The target was a DUF6415 family natural product biosynthesis protein from Streptomyces.

Target sequence (residues cited without a prefix): MDDESGESALPVDLVTIARTVERVLGRGPGLPERSWVDATTRQLQGQLSLLLLEDLGDTDSAPVRELHRTAYRLLDRHGRPDAGTPPSHAYAYLRRLATVTRAVAALYASGSQ

Starting antibody Fv (heavy chain H: and light chain L:, each numbered sequentially): VH: QVQLQESGPGLVKPSETLSLTCTVSGFSISRADWHWVRQAPGKGLEWLGVIARVGRTDYNTPFTSRLTISVDTSKNQFSLKLSSVTAADTAVYYCARYSAIDDNHWGQGTLVTVSS VL: EIVLTQSPDFQSVTPKEKVTITCRASQSVNNRLHWYQQKPDQSPKLLIKHASTLQSGIPSRFSGSGSGTDFTLTINSLEAEDAATYYCQQIQILYFTFGQGTKLEIK

Folding the sequences together gives this model.
Amino acid sequence: MDDESGESALPVDLVTIARTVERVLGRGPGLPERSWVDATTRQLQGQLSLLLLEDLGDTDSAPVRELHRTAYRLLDRHGRPDAGTPPSHAYAYLRRLATVTRAVAALYASGSQ
Amino acid sequence: QVQLQESGPGLVKPSETLSLTCTVSGFSISRADWHWVRQAPGKGLEWLGVIARVGRTDYNTPFTSRLTISVDTSKNQFSLKLSSVTAADTAVYYCARYSAIDDNHWGQGTLVTVSS
Amino acid sequence: EIVLTQSPDFQSVTPKEKVTITCRASQSVNNRLHWYQQKPDQSPKLLIKHASTLQSGIPSRFSGSGSGTDFTLTINSLEAEDAATYYCQQIQILYFTFGQGTKLEIK
């Protein structure tokens, strides 16, 4: 049975996150349908927000601090796409969101140890 | 066994600044986001704002001009300052940390009364 | 801004009855909705995470359901100790909001 919601029954599901990221970053050329871009964006925003609730380890290094800052900036109400955002810009945002989510998920996996 | 404990004056005069501190034990403050929530007598819970790792803050819209949340990592504490208070700011103030995988942690709450 | 609207605001209830409280979100929060119980002079107590996950130590008479915008908290056989105010809370994206609360009192 397919789960089309993109939400896992597990608290943090790194497999689902990785699969979603791969669907975004592993796509071939071409601009996806806007409805798919918007739905996948909402899914990854939720997954990134969930990861940011958890212990991600120390923020002592500049790259880690910048990753955190970028993640919060992407999720800020003023940084998110809306209905007026051109399709190519909405997709560019989705790809950046996927890249950042992957990096934050890696911090979660290593910091939770 | 993360524990949060609010502290600060229980009485503040109108027009002054309400100042509270939350002391965190059992968890490094640099590793999470930290929230303030309040509840006026007989009213519902009201989220005030958050201070994230690396110092980024986000405040509930009605409070953006009056609220400052800050952190002191050397003391493992974070603080709230609410300026220009009125009787409407009388409330129990809670500090909190949320988690998807662990229990959420709330302080016990501290009542602050704004009165002449 | 995600607004959570609970229904009812208040309900007077009899022990052993089934009680249903609803929470409606102004936009989808997927399953990122929590339920709290608060008794007078106490901090809120987490009952249910992520719409339906009952927390450790919470009696099995409590259950939650829903996703997207419509959520329900159910108490299947009310006990007198369940008289309290109940809040929903969304945690979809970093900033949080609470429903206005539902107060249950024993008849």

All structures described here, and all gains, losses and neutral effects, were computational estimates rather than measurements.

## Mutant 1

The H:p.Arg97Tyr, H:p.Tyr98Val mutant looked like a large step backward from the starting design in predicted binding. Both CDR-H3 residues had engaged target Leu53, H:Arg97 by a hydrogen bond to its backbone and H:Tyr98 by packing. The mutant could not be placed reliably on the target, so its contacts were unknown and neither edit could be singled out.

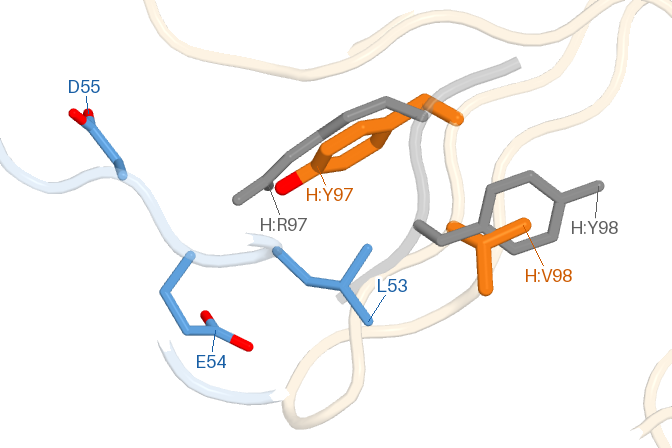
H:p.Arg97Tyr and H:p.Tyr98Val beside Leu53, Glu54 and Asp55, with old side chains in gray, new ones in orange and target residues in blue. The close-ups each come from a single predicted structure, whose polar contacts are dashed; only those that persist from model to model count as bonds in the text.

## Mutant 2

For H:p.Tyr98Arg with L:p.Leu94Gly, the predicted binding verdict was strongly unfavorable against the starting design. No dependable binding geometry emerged. L:Leu94 in CDR-L3 had made no consistent target contact, whereas H:Tyr98 had rested on Leu53. A charge beside that leucine, a loop loosened by glycine, or both may have been responsible.

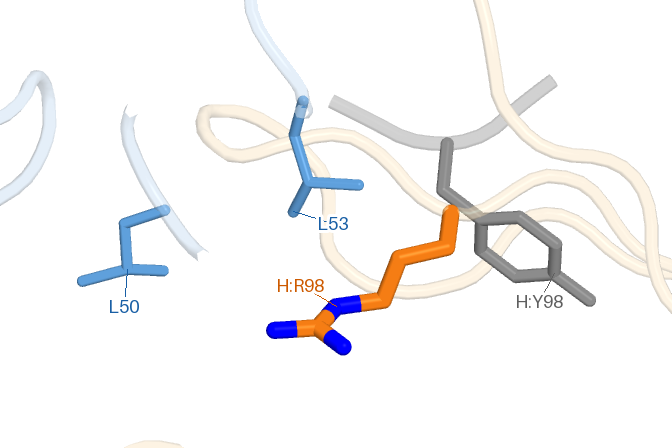
H:p.Tyr98Arg with target Leu50 and Leu53.

## Mutant 3

The effect of H:p.Arg31Tyr with H:p.Asp33Lys on computed binding was strongly negative. In CDR-H1 of the starting design, H:Arg31 had formed a salt bridge with Asp55, and H:Asp33 a hydrogen bond with Tyr72. Removing one charge and reversing the other plausibly disrupted both interactions, although the modelled complex was too uncertain to show this.

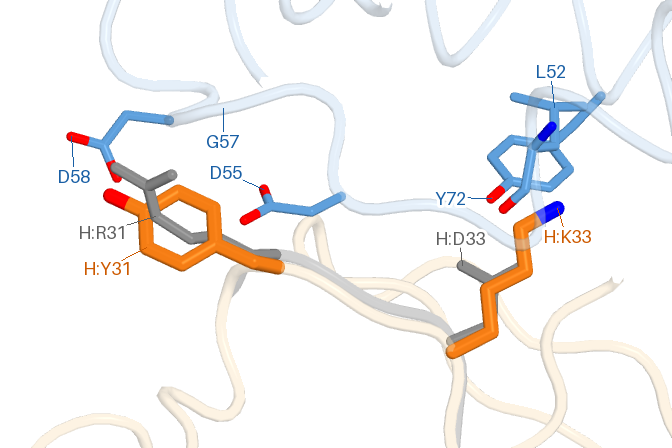
H:p.Arg31Tyr and H:p.Asp33Lys superimposed on the earlier pose, with target Asp55, Gly57 and Tyr72.

## Mutant 4

With H:p.Arg53Lys, the Fv was predicted to bind better than the running best. This CDR-H2 lysine kept the hydrogen bonds to the backbone of Leu52 and Glu54, while its packing moved from Thr59 and His68 to His68 and Tyr72. Its compact ammonium group may have fitted among the backbone carbonyls better than the broad guanidinium. Elsewhere, H:Arg31 reached Asp58 and the H:Tyr59 backbone bonded to Arg77. The edit was carried forward.

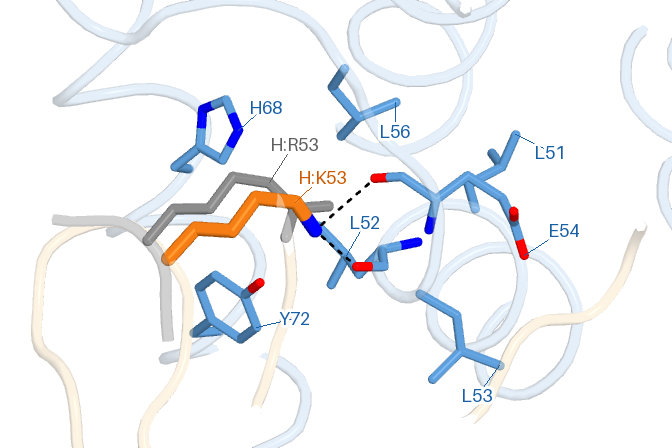
H:p.Arg53Lys among target Leu52, Glu54, His68 and Tyr72.

## Mutant 5

The H:p.Arg97Gln, H:p.Tyr98Arg mutant appeared to be a major setback for modelled binding. In the running best, both original residues only grazed the target. H:Gln97 made no stable contact, and although H:Arg98 packed against Leu53, the Fv shifted, drawing H:Arg31 off Gly57 and Asp58 and costing H:Asp33 its packing on Tyr72. One inference was that H:Tyr98 helped to set the orientation of the Fv.

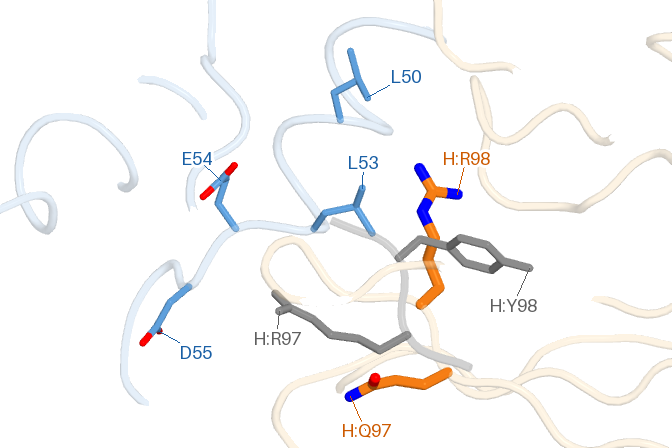
H:p.Tyr98Arg and H:p.Arg97Gln near target Leu50, Leu53, Glu54 and Asp55.

## Mutant 6

For H:p.Arg97His with L:p.Ser52Phe, the computed binding verdict was neutral. Histidine gave up the marginal contacts of H:Arg97, and phenylalanine brought a previously unengaged CDR-L2 position onto Ala9. Unless the edits offset each other, neither contact mattered much. Neither edit was kept.

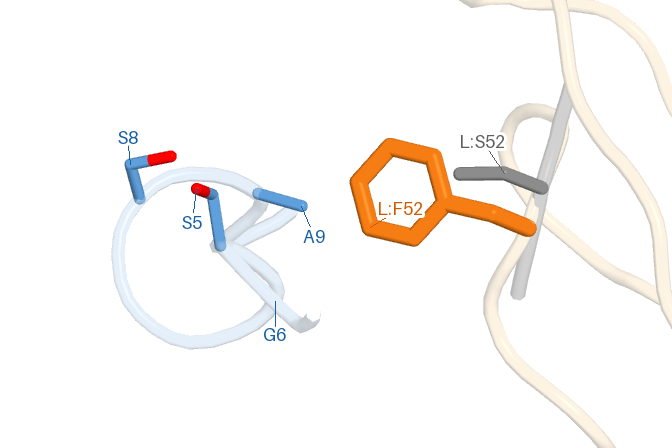
L:p.Ser52Phe beside target Ser5, Gly6, Ser8 and Ala9.

## Mutant 7

The effect of H:p.Arg56Ala with L:p.Arg32Tyr on predicted binding was neutral. Truncating H:Arg56 in CDR-H2 removed its salt bridge to Asp76 and its packing on Tyr72. In CDR-L1, tyrosine retained the Leu50 contact and added Gly46. The ring may have compensated for the loss, or the salt bridge may have contributed little. The running best was unchanged.

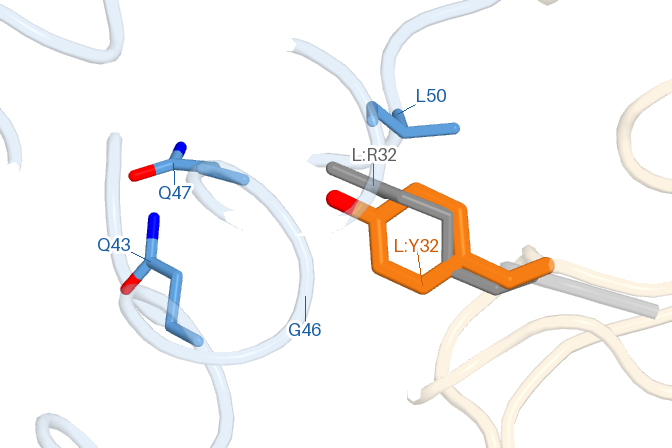
L:p.Arg32Tyr with target Gln43, Gly46, Gln47 and Leu50.

## Mutant 8

With H:p.Tyr98Arg and L:p.Ile93Arg, the Fv was expected to bind far more poorly than the running best. No credible complex was obtained. L:Ile93 in CDR-L3 had lain against Gln45, Leu75 and Arg80, where another arginine could have met charge repulsion. However, H:p.Tyr98Arg had already accompanied large losses and might have sufficed alone.

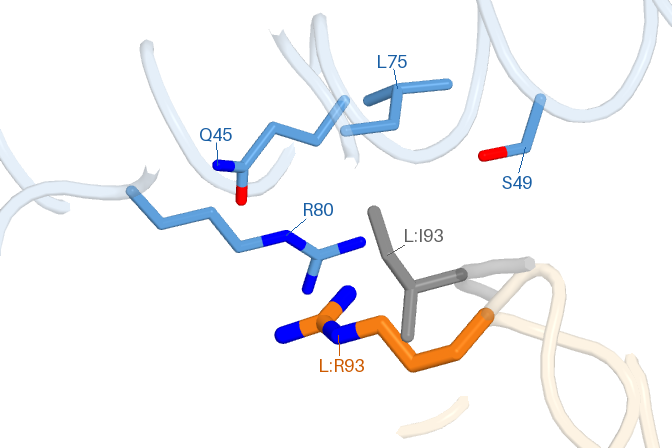
L:p.Ile93Arg near target Gln45, Ser49, Leu75 and Arg80.

## Mutant 9

The H:p.Ile101Asn, L:p.Ile93Trp mutant looked equivalent to the running best in predicted binding and was not kept. In CDR-H3, asparagine exchanged packing on Pro11 and Glu54 for a hydrogen bond to Tyr108. L:Trp93 still met Gln45 and Arg80 but no longer Leu75, and heavy-chain packing on Tyr72 and Asp76 thinned. The new polar contact may have balanced these losses.

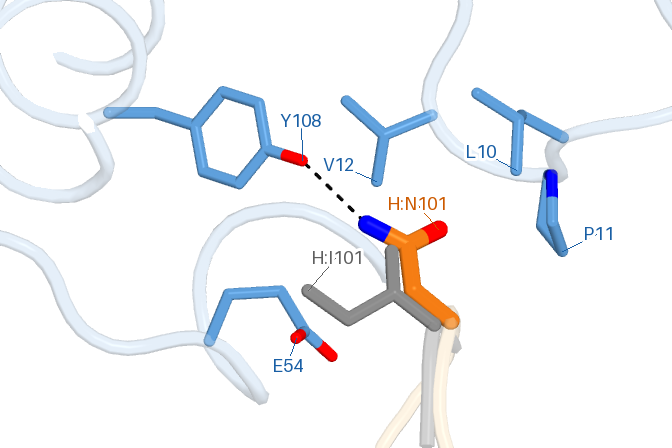
H:p.Ile101Asn with target Pro11, Glu54 and Tyr108.

## Mutant 10

For H:p.Lys53Phe with H:p.Arg97Ala, the modelled binding verdict was strongly unfavorable. The placement of the Fv was unresolved, but a phenylalanine side chain cannot donate the hydrogen bonds that H:Lys53 had made to the Leu52 and Glu54 backbone. Since H:Arg97 had been replaceable in mutant 6, loss of the lysine was the likelier cause, though it was not tested alone.

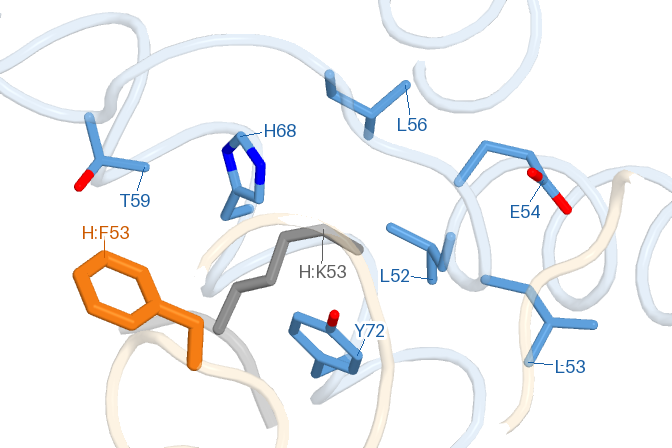
H:p.Lys53Phe superimposed on the earlier pose, with target Leu52, Glu54, His68 and Tyr72.

## Mutant 11

The effect of L:p.Phe96Trp on computed binding was negative. This CDR-L3 phenylalanine had lightly touched Leu53, whereas tryptophan found no lasting contact. L:Ile93 and H:Val-free CDR-H3 packing changed as well: L:Ile93 reached Leu52 and Leu53, and H:Ile101 reached Tyr108, but the heavy chain lost packing on Asp58, Tyr72 and Asp76. The bulkier ring probably altered how the neighboring loops sat on the target.

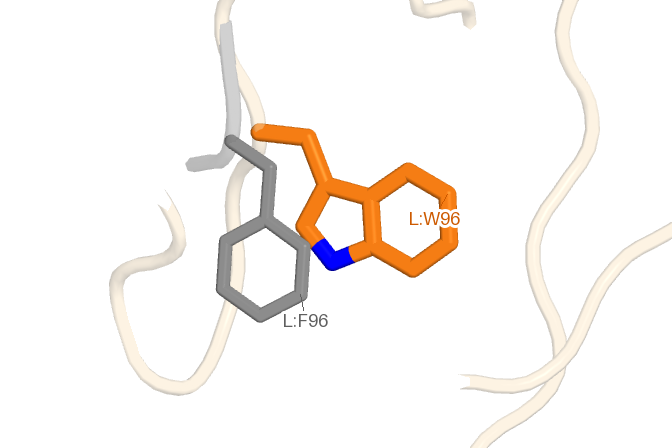
L:p.Phe96Trp with the previous binder superimposed on the new pose and no target residue near enough to draw.

## Mutant 12

With H:p.Arg97Trp and L:p.Gln27Glu, the Fv was predicted to bind on a par with the running best, which was retained. Tryptophan only brushed Leu53, again suggesting a tolerant position. In CDR-L1, glutamate formed a salt bridge with Arg42 where glutamine had lacked a regular partner. Such ion pairs often add little because both charges must shed water.

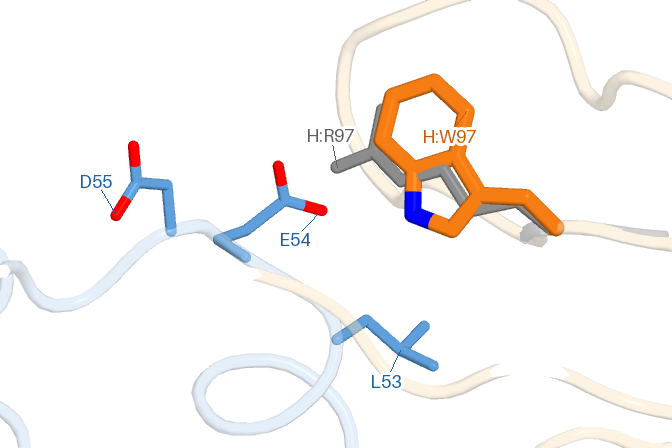
H:p.Arg97Trp beside target Leu53, Glu54 and Asp55.

## Mutant 13

The H:p.Arg56Asn, H:p.Ile101Phe mutant looked like a step backward in modelled binding. H:Asn56 stayed on Tyr72 but lacked the Asp76 salt bridge. H:Phe101 extended the isoleucine's contacts to Leu10, Val12 and Tyr108, while H:Arg31 left Asp58 and H:Lys53 left Tyr72. Because mutant 7 had lost the same salt bridge without net harm, crowding by the ring was a possible cause, though not an isolated one.

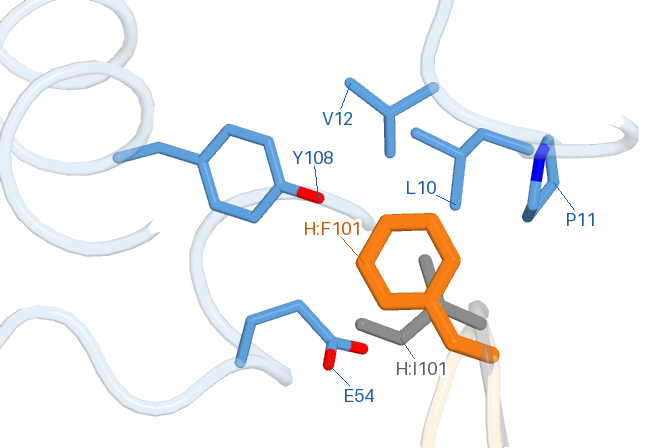
H:p.Ile101Phe among target Leu10, Pro11, Val12, Glu54 and Tyr108.

## Mutant 14

For L:p.Asn30Phe with L:p.Leu94Glu, the predicted binding verdict was favorable. In CDR-L1, phenylalanine replaced a hydrogen bond to the Arg42 backbone with packing on Arg42 and Gln43, whose long side chains can support a ring. L:Glu94 gave up the leucine's contact with Tyr72 and lay just within reach of Arg80, while L:Tyr95 gained a hydrogen bond to Arg77. Aromatic packing, an acid near these arginines, or both may have helped. Both edits were carried forward.

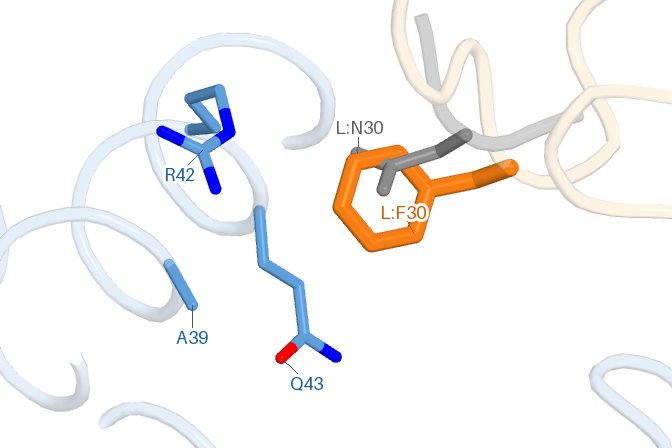
L:p.Asn30Phe with target Ala39, Arg42 and Gln43.

## Mutant 15

The effect of H:p.Ile101Val with L:p.Tyr95Pro on computed binding was positive. The smaller valine kept the Pro11 contact and also met Glu54. Proline lost the tyrosine's hydrogen bond and most of its packing with Arg77, but the adjacent L:Glu94 backbone now bonded to Arg80, and H:Lys53 reached Leu56. A stiffer CDR-L3 or a closer fit of CDR-H3 could have explained the gain. Both edits joined the running best.

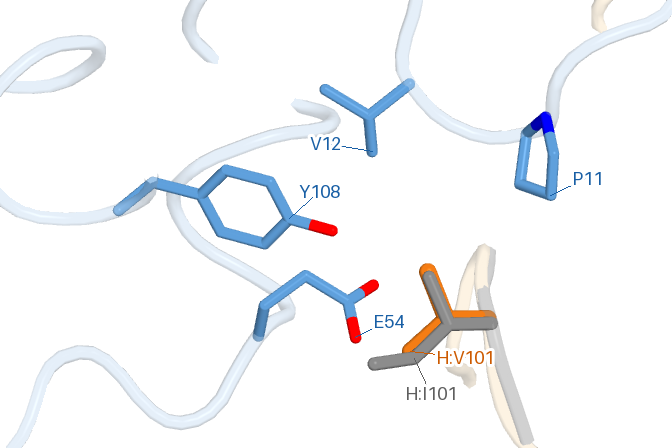
H:p.Ile101Val near target Pro11, Val12, Glu54 and Tyr108.

## Mutant 16

With L:p.Phe30Val and L:p.Arg32Ala, the Fv was expected to be a poorer binder than the running best. Valine scarcely reached Arg42 and Gln43, which the ring had covered, and alanine lost the arginine's contact with Gly46. CDR-L1 appeared to need a long or bulky side chain at one or both positions to reach this helix.

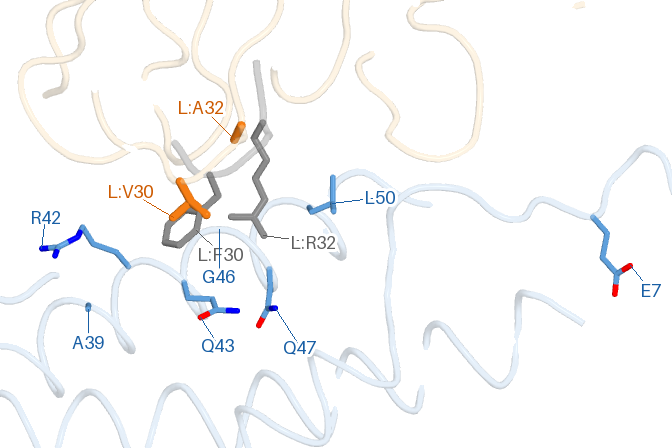
L:p.Phe30Val and L:p.Arg32Ala beside target Arg42, Gln43, Gly46 and Leu50.

## Mutant 17

The H:p.Ser99His, L:p.Ile91His mutant looked like a large step backward in predicted binding. H:His99 in CDR-H3 preserved the serine's hydrogen bond to Glu54, and L:His91 in CDR-L3 still skimmed Ser49 and Leu50 but no longer Leu53. These local changes did not explain so large a loss. Farther away, H:Lys53 left Leu56 and H:Asp58 approached the like-charged Asp76, which may have contributed.

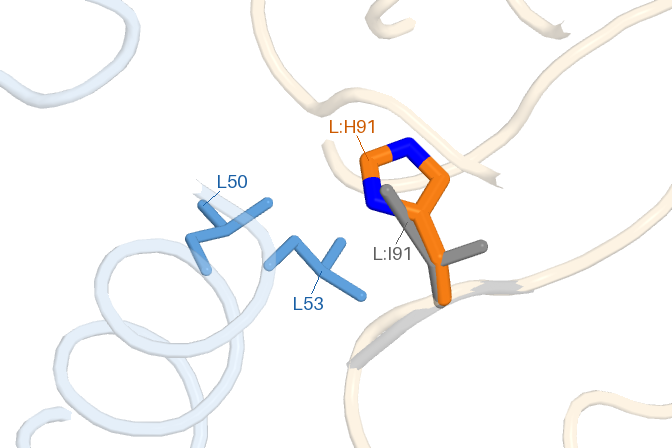
L:p.Ile91His with target Leu50 and Leu53.

## Overall best design

Mutant 15 ranked highest and was predicted to bind far better than the starting design. It carried H:p.Arg53Lys, H:p.Ile101Val, L:p.Asn30Phe, L:p.Leu94Glu and L:p.Tyr95Pro.

Final sequence: VH: QVQLQESGPGLVKPSETLSLTCTVSGFSISRADWHWVRQAPGKGLEWLGVIAKVGRTDYNTPFTSRLTISVDTSKNQFSLKLSSVTAADTAVYYCARYSAVDDNHWGQGTLVTVSS VL: EIVLTQSPDFQSVTPKEKVTITCRASQSVFNRLHWYQQKPDQSPKLLIKHASTLQSGIPSRFSGSGSGTDFTLTINSLEAEDAATYYCQQIQIEPFTFGQGTKLEIK

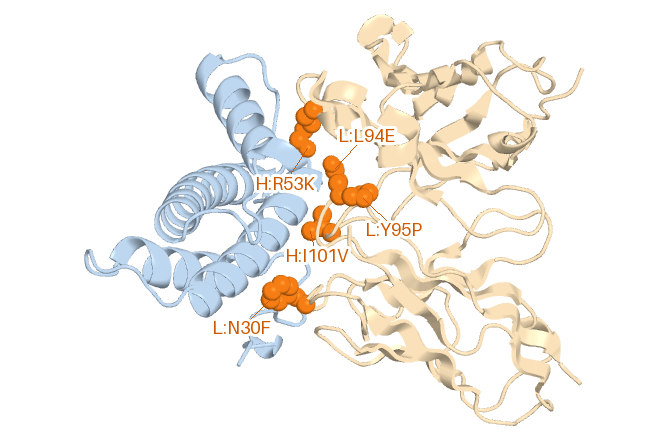
The whole final complex, with the target in pale blue, the binder in pale orange and side chains differing from the start as orange spheres.

The predictions favored a binder centered on target Leu52 to Glu54. H:Lys53, the only improvement tested alone, donated hydrogen bonds to that backbone. H:Tyr98 and L:Phe96 set aromatic rings on Leu53, and H:Ser99 and the H:Ala100 backbone bonded to Glu54. Around this center, H:Asp33 bonded to Tyr72, and opposite charges paired H:Arg31 with Asp55, H:Asp58 with Arg77 and the apparently replaceable H:Arg56 with Asp76. On the evidence of paired edits, the predictions also favored a small aliphatic residue at H:101 against Pro11, an aromatic ring at L:30 over Arg42 and Gln43, and glutamate and proline at L:94 and L:95 near Arg77 and Arg80.

The predictions disfavored enlarging L:Phe96 to tryptophan and, with less certain attribution, replacing H:Tyr98, placing phenylalanine at H:53 or H:101, altering both CDR-H1 charges, shortening L:30 and L:32 together, and introducing histidines at H:99 and L:91. Overall, they favored side chains that preserved the seating of the Fv around Leu53 over those that merely added contacts.